# Shaping a minibinder against a PcfK-like protein

This site on a PcfK-like protein from unclassified Caudoviricetes mixes oily side chains, charged groups and exposed backbone. A binder has to cover the nonpolar surface while supplying partners for any polar groups it takes out of water.

Target sequence: MSEWTAKAAARLEDECKSGKFDKYGSAMKQAVKTALLDFCRQDDEFAQAVVQGGSFTDCMTAVGKKVKNGSISDLDAYSAAVGFYFPGARISFEMRIELCEHDGDEISRDSLLVDLSAFL

Starting minibinder, 69 residues: GRYAYPGPFIFVYADDDDDDDFYAAMYRFNGQYYLDINGETFEVILTREQLANARETFRAFIRAYKAAR

A model of the two together, with the target as the first chain:
Amino acid sequence: MSEWTAKAAARLEDECKSGKFDKYGSAMKQAVKTALLDFCRQDDEFAQAVVQGGSFTDCMTAVGKKVKNGSISDLDAYSAAVGFYFPGARISFEMRIELCEHDGDEISRDSLLVDLSAFL
Amino acid sequence: GRYAYPGPFIFVYADDDDDDDFYAAMYRFNGQYYLDINGETFEVILTREQLANARETFRAFIRAYKAAR
Repeated sequence: MSEWTAKAAARLEDECKSGKFDKYGSAMKQAVKTALLDFCRQDDEFAQAVVQGGSFTDCMTAVGKKVKNGSISDLDAYSAAVGFYFPGARISFEMRIELCEHDGDEISRDSLLVDLSAFL
Repeated sequence: GRYAYPGPFIFVYADDDDDDDFYAAMYRFNGQYYLDINGETFEVILTREQLANARETFRAFIRAYKAAR
């Protein structure tokens, strides 16, 4: 981990914790922080942009402006955050498919449903 | 009408009623689904039907959370 990555991570963690956010920023700050931390680890020049750029609070204001009817795409949200710190930067998503099963171990056929009480 | 919503996958909810600030988001990151409620993050497992109806699933999580407190 570079010194830029460590500084960026510290700044993002501190500002996420101590900043004042509008309603959408409050809702999304953890998701966006997690993505930005990952991007800082991927690219040291991006980490430097986070250290030297505007506040995370202002970043979240910019992201929140893109919310429409209570939602925003992954790509739009993370692109808005990246573009706040580094204009012109782009992100991409990759999805994987795995079709082959390596063994046939039996598992419990319990619950494939999300249990709404699980987080209570 | 309702529709399946596979495109956007960050849903947000904010309730800025004077009595109770309530903020939530449901999103995917690195192949996992998460539910953030008032600063707490829960990893959630969604069925195929829940994912096909992700907006309603999110709203159901919010209703369940509010009913339990």

None of these binders has been made or assayed, and all structures and outcomes are computed. Each design is built on and compared with the template, the best sequence so far. All replacements are in the binder.

## 1. V12A + I45V + L46A

V12 sits among target Y24, A27, M28 and V67 and pairs backbones with target G70. I45 grazes target V114, and L46 has no regular partner.

The replacements leave the predicted hold on the target looser. No reliable pose emerges, but alanine may underfill the nonpolar patch around position 12.

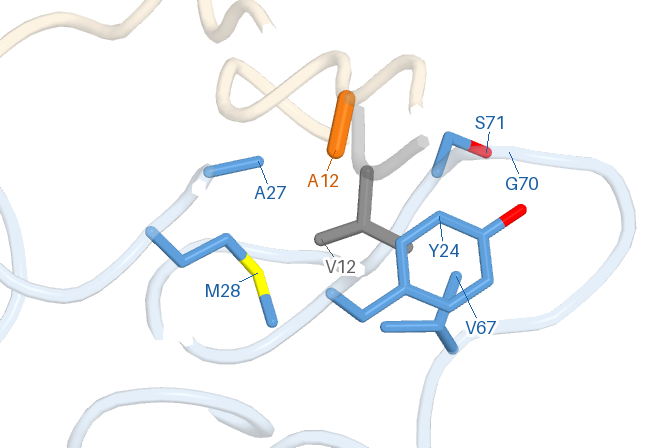
V12A near target Y24, A27 and M28, with the old side chain gray, the new one orange and target residues blue. In every panel, a dashed line is a polar contact in that particular model; a bond that most other predictions lack is treated as absent in the text.

## 2. I10S + F11L + L46V

I10 lies against target M28, I72, D74 and Y78. F11 meets target S71, while L46 is unengaged.

The variant's modelled binding falls far below the template's. Its placement is uncertain, though a small, polar serine would plausibly replace isoleucine's hydrophobic bulk poorly.

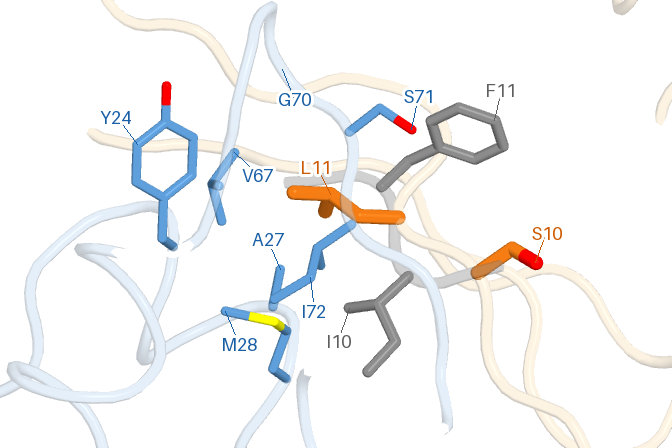
I10S + F11L near target M28, S71 and I72.

## 3. A24D + L35Y

A24 brushes target A27, and L35 rests on target F119.

With these replacements, predicted binding weakens. The new contacts are unresolved, and either added charge or a larger, more polar ring could be responsible.

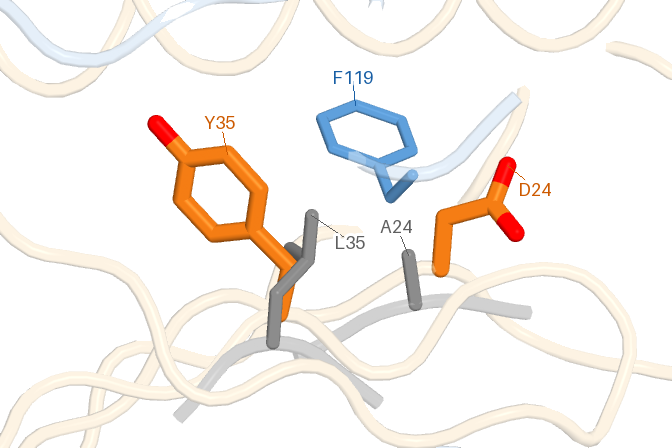
A24D + L35Y overlaid on the template's pose, with target F119.

## 4. Y23R + Q50N

Y23, on the second strand, covers target K23, S26 and A27. Q50, in the first helix, has no lasting contact.

Once both are replaced, expected affinity is much lower. No pose is dependable, but arginine would remove a ring and bring like charge near target K23.

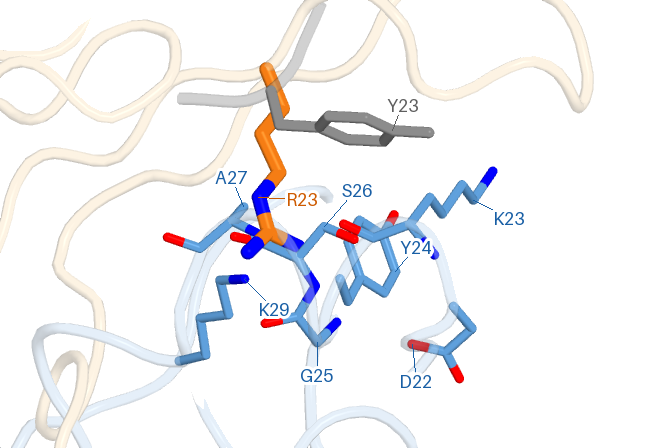
Y23R overlaid on the template's pose, near target K23, S26 and A27.

## 5. I10H + L35Y

I10 contacts the target's M28 and Y78 patch, and L35 contacts target F119.

The variant is predicted to bind worse, and its position is unclear. Histidine may be too polar here, although L35Y, shared with design 3, could also explain the loss.

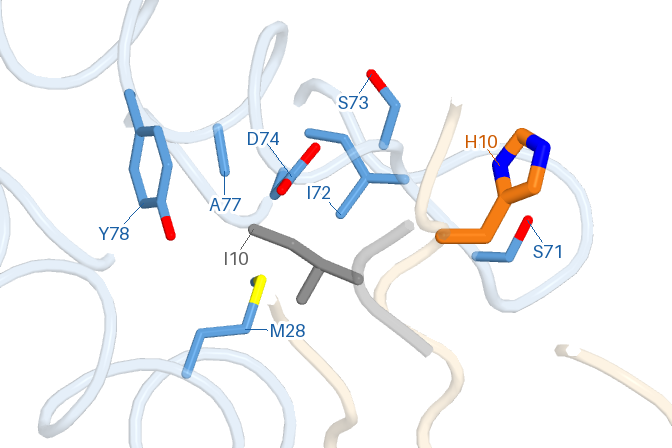
I10H among target M28, I72, D74 and Y78.

## 6. Y27K + F29Y

On the second strand, Y27 lies over target A31, while F29 meets target T34, A35, D38 and Y78.

Predicted binding moves sharply downward. Without a trustworthy pose, the reasons are tentative: lysine loses a flat packing face, and tyrosine's hydroxyl may be costly to bury.

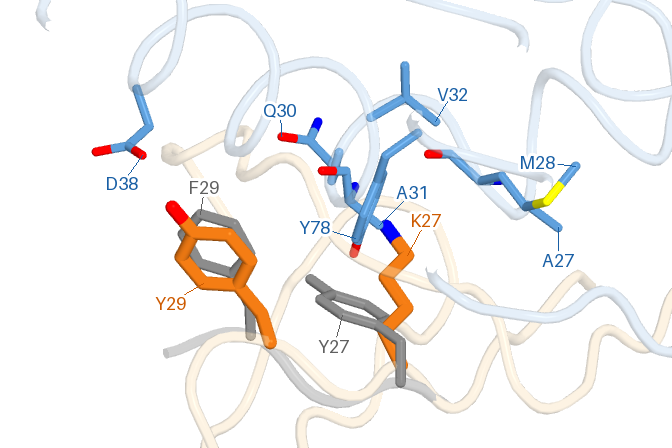
Y27K + F29Y overlaid on the template's pose, near target A31, D38 and Y78.

## 7. I10E + V12Q + D36F

I10 and V12 both touch target M28 from the first strand. D36 leans on target Q30.

The replacements leave the computed hold far looser, with no settled arrangement. Putting a charge and an amide against nonpolar surface is a likely cost.

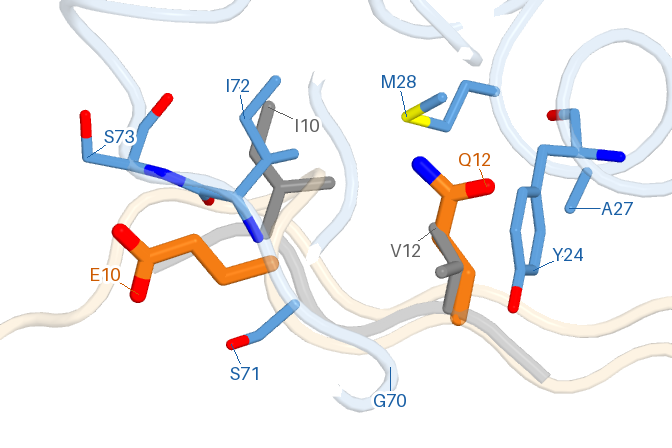
I10E + V12Q overlaid on the template's pose, near target Y24, M28 and I72.

## 8. A25L + A64I

A25 skims target A27, and A64, in the second helix, skims target L120.

The variant's predicted binding greatly underperforms the template's. Its contacts cannot be assigned, but larger side chains might crowd the interface or the binder's own fold.

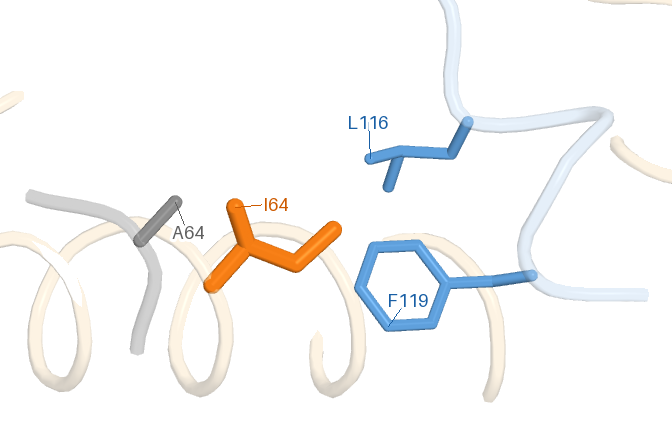
A64I near target L116 and F119.

## 9. P8G + D20N + F42Y

P8, just before the first strand, lightly touches target S71, I72 and S73. D20 has no stable partner, and F42 meets target F119.

With these replacements, predicted binding improves greatly, and this design becomes the template. In a shifted pose, the G8 backbone hydrogen-bonds to target D74, Y42 meets target L112 and V114, and V44 and I45 reach target V114 and L113. The salt bridge from R28 to target D74 is lost, as is L35's contact with target F119. Glycine offers flexibility and the backbone NH that proline lacks, which may help, though its contribution is not isolated.

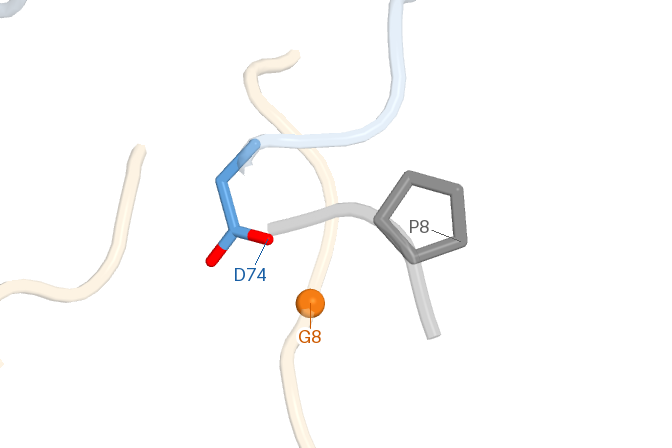
P8G beside target D74, with the old binder overlaid on the new pose.

## 10. Y5L + Y27I + D36Y

Y5 lies against target L75 and F93, and Y27 against target A31. D36 grazes target A27, Q30 and A31.

Once these are replaced, expected affinity is much lower. The pose is unresolved, though aliphatic side chains may cover these surfaces less well than rings.

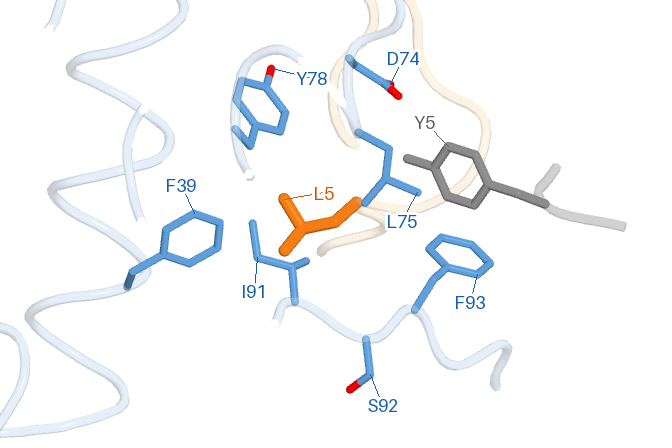
Y5L overlaid on the template's pose, near target D74, L75 and F93.

## 11. I10E + A14F + R28K

I10 contacts target M28, D74 and Y78, and A14 contacts target K23. R28 brushes target D74 and Y78.

The variant is predicted to bind far worse. The pose moves: E10 meets target S71, F9 takes over the backbone bond to target I72, and G8 loses target D74. F14 stays by target K23, while K28 is unengaged. The strand seems to slip, perhaps keeping glutamate out of the hydrophobic patch.

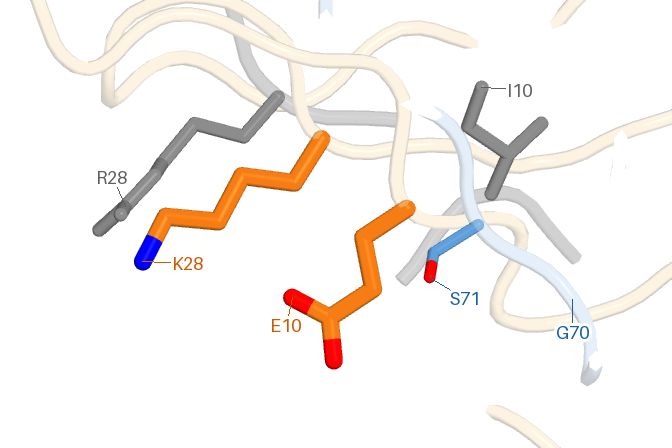
I10E + R28K with target G70 and S71, the old binder overlaid on the new pose.

## 12. F9L + I10Y + Y23H

F9 rests on target I72 and S73, I10 on the target's M28 patch, and Y23 on target K23, S26 and A27.

Computed binding heads steeply downward, with no reliable placement. Tyrosine may be too bulky at position 10, though the other replacements could matter too.

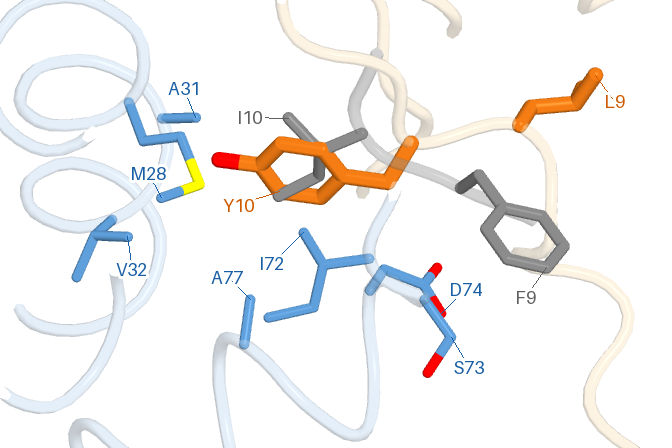
F9L + I10Y near target M28, I72 and S73.

## 13. G8K + A24Y

G8 bonds through its backbone to target D74, and A24 skims target A27.

The replacements leave the modelled hold much looser and the pose uncertain. Lysine keeps a backbone NH, so glycine's smallness or flexibility may matter, unless Y24 causes the loss.

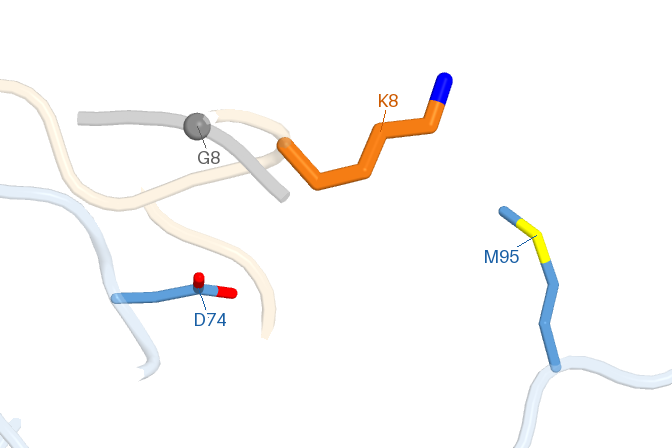
G8K near target D74 and M95.

## 14. G8Q + R55W

G8 hydrogen-bonds to target D74, and R55 to target S71 and the target's N69 backbone.

The variant's predicted binding trails the template's by a wide margin. Q8 only brushes target S73 and D74, and W55 only grazes target N69 and G70. Losing hydrogen bonds at both ends of the target strand is the likely cause.

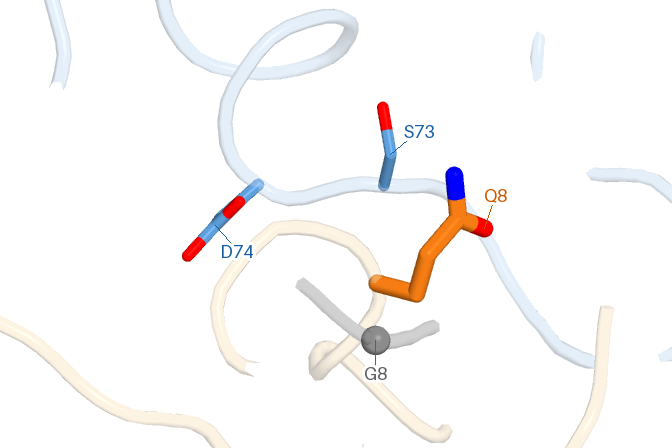
G8Q beside target S73 and D74.

## 15. D16E + Y27W

D16, in a loop, lightly touches target K23. Y27 covers target A31.

With these replacements, predicted binding improves, and both enter the template. W27 spans target Q30 and A31. Target K23 gains hydrogen bonds from the binder's D15 and E16 backbones and a salt bridge from its D18, but loses contact with its Y23. The broader ring, the better engaged acidic loop, or both may account for the gain.

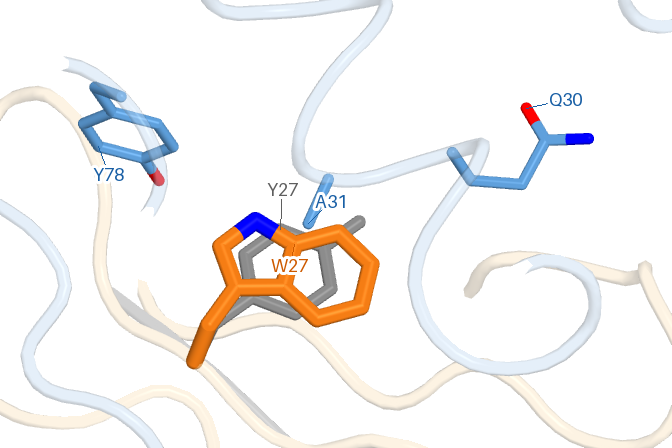
Y27W near target Q30, A31 and Y78.

## 16. D18Y + V44Y + F61W

D18 forms a salt bridge with target K23, V44 grazes target V114, and F61 sits among target L116, F119 and L120.

Once these are replaced, expected affinity is far lower. Y44 meets target V114 and W61 bonds to the target's L116 backbone, but the salt bridge disappears, as do backbone bonds from E43 and I45 to target V114. Added bulk may pry this pairing apart.

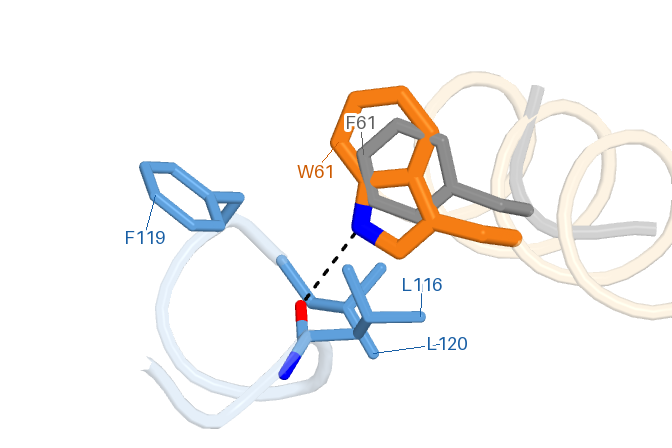
F61W among target L116, F119 and L120.

## 17. A24M + L46W

A24 brushes target A27, and L46 now rests on target L116.

The variant is predicted to bind worse. M24 adds no contact, W46 loses target L116, and E43 loses target L113 and V114. Tryptophan may be too large to sit alongside the target's tail.

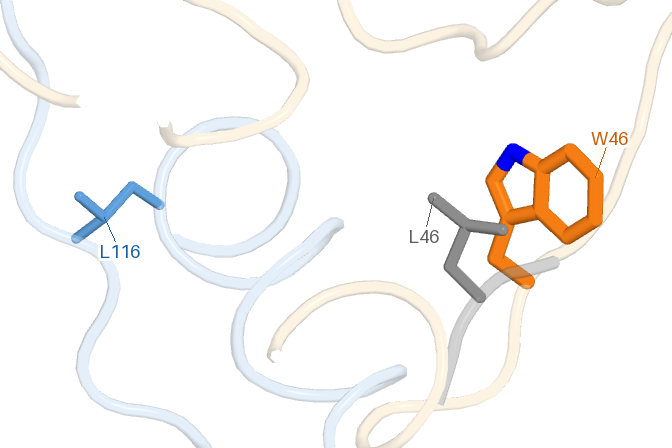
L46W with target L116.

## 18. A14V + R28L + A64E

A14 meets target K23, R28 skims target D74 and Y78, and A64 touches target L120.

Predicted binding moves upward, and all three replacements are kept. V14 reaches target Y24 as well as K23, while L28 and E64 keep their predecessors' partners. Valine's extra nonpolar surface is a plausible contributor, but it is not tried alone.

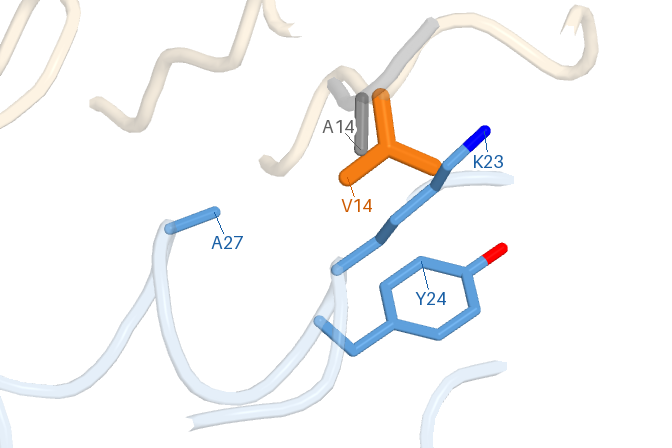
A14V near target K23, Y24 and A27.

## The resulting binder

Design 18 is the best overall and is predicted to bind far better than the start. It carries P8G + A14V + D16E + D20N + Y27W + R28L + F42Y + A64E.

Final sequence: GRYAYPGGFIFVYVDEDDDNDFYAAMWLFNGQYYLDINGETYEVILTREQLANARETFRAFIREYKAAR

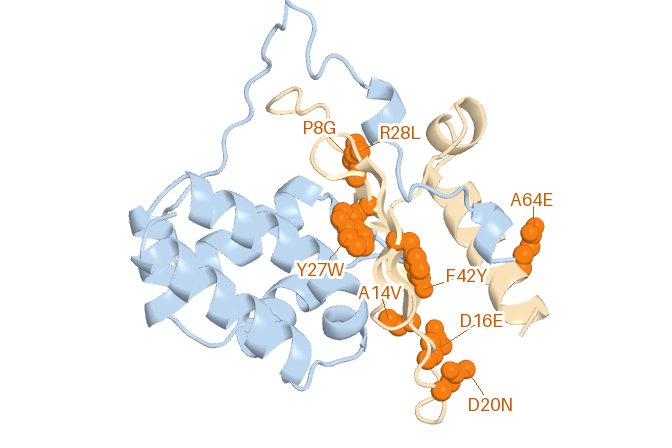
The whole final complex, with the target pale blue, the binder pale orange and side chains that differ from the start as orange spheres.

## What this target wants

The predictions favor backbone pairing in two places: binder G8, I10 and V12 with target D74, I72 and G70, and binder E43 and I45 with target V114. Because replacements come in groups, side-chain preferences are inferences. They point to glycine at binder position 8, branched hydrophobic residues at 10, 12 and 14, and aromatic rings at 5, 23, 27 and 29, notably W27 and F29.

Binder L35, I37, L46, F61 and Y65 supply nonpolar cover for the target's tail around L116 and F119. Polar partners also appear useful, with an acidic loop near target K23 and binder R55 beside target S71. The predictions disfavor designs with polar or undersized residues at binder positions 10 and 12, a side chain at 8, positive charge at 23 or 27, or tryptophan at 46, 55 or 61.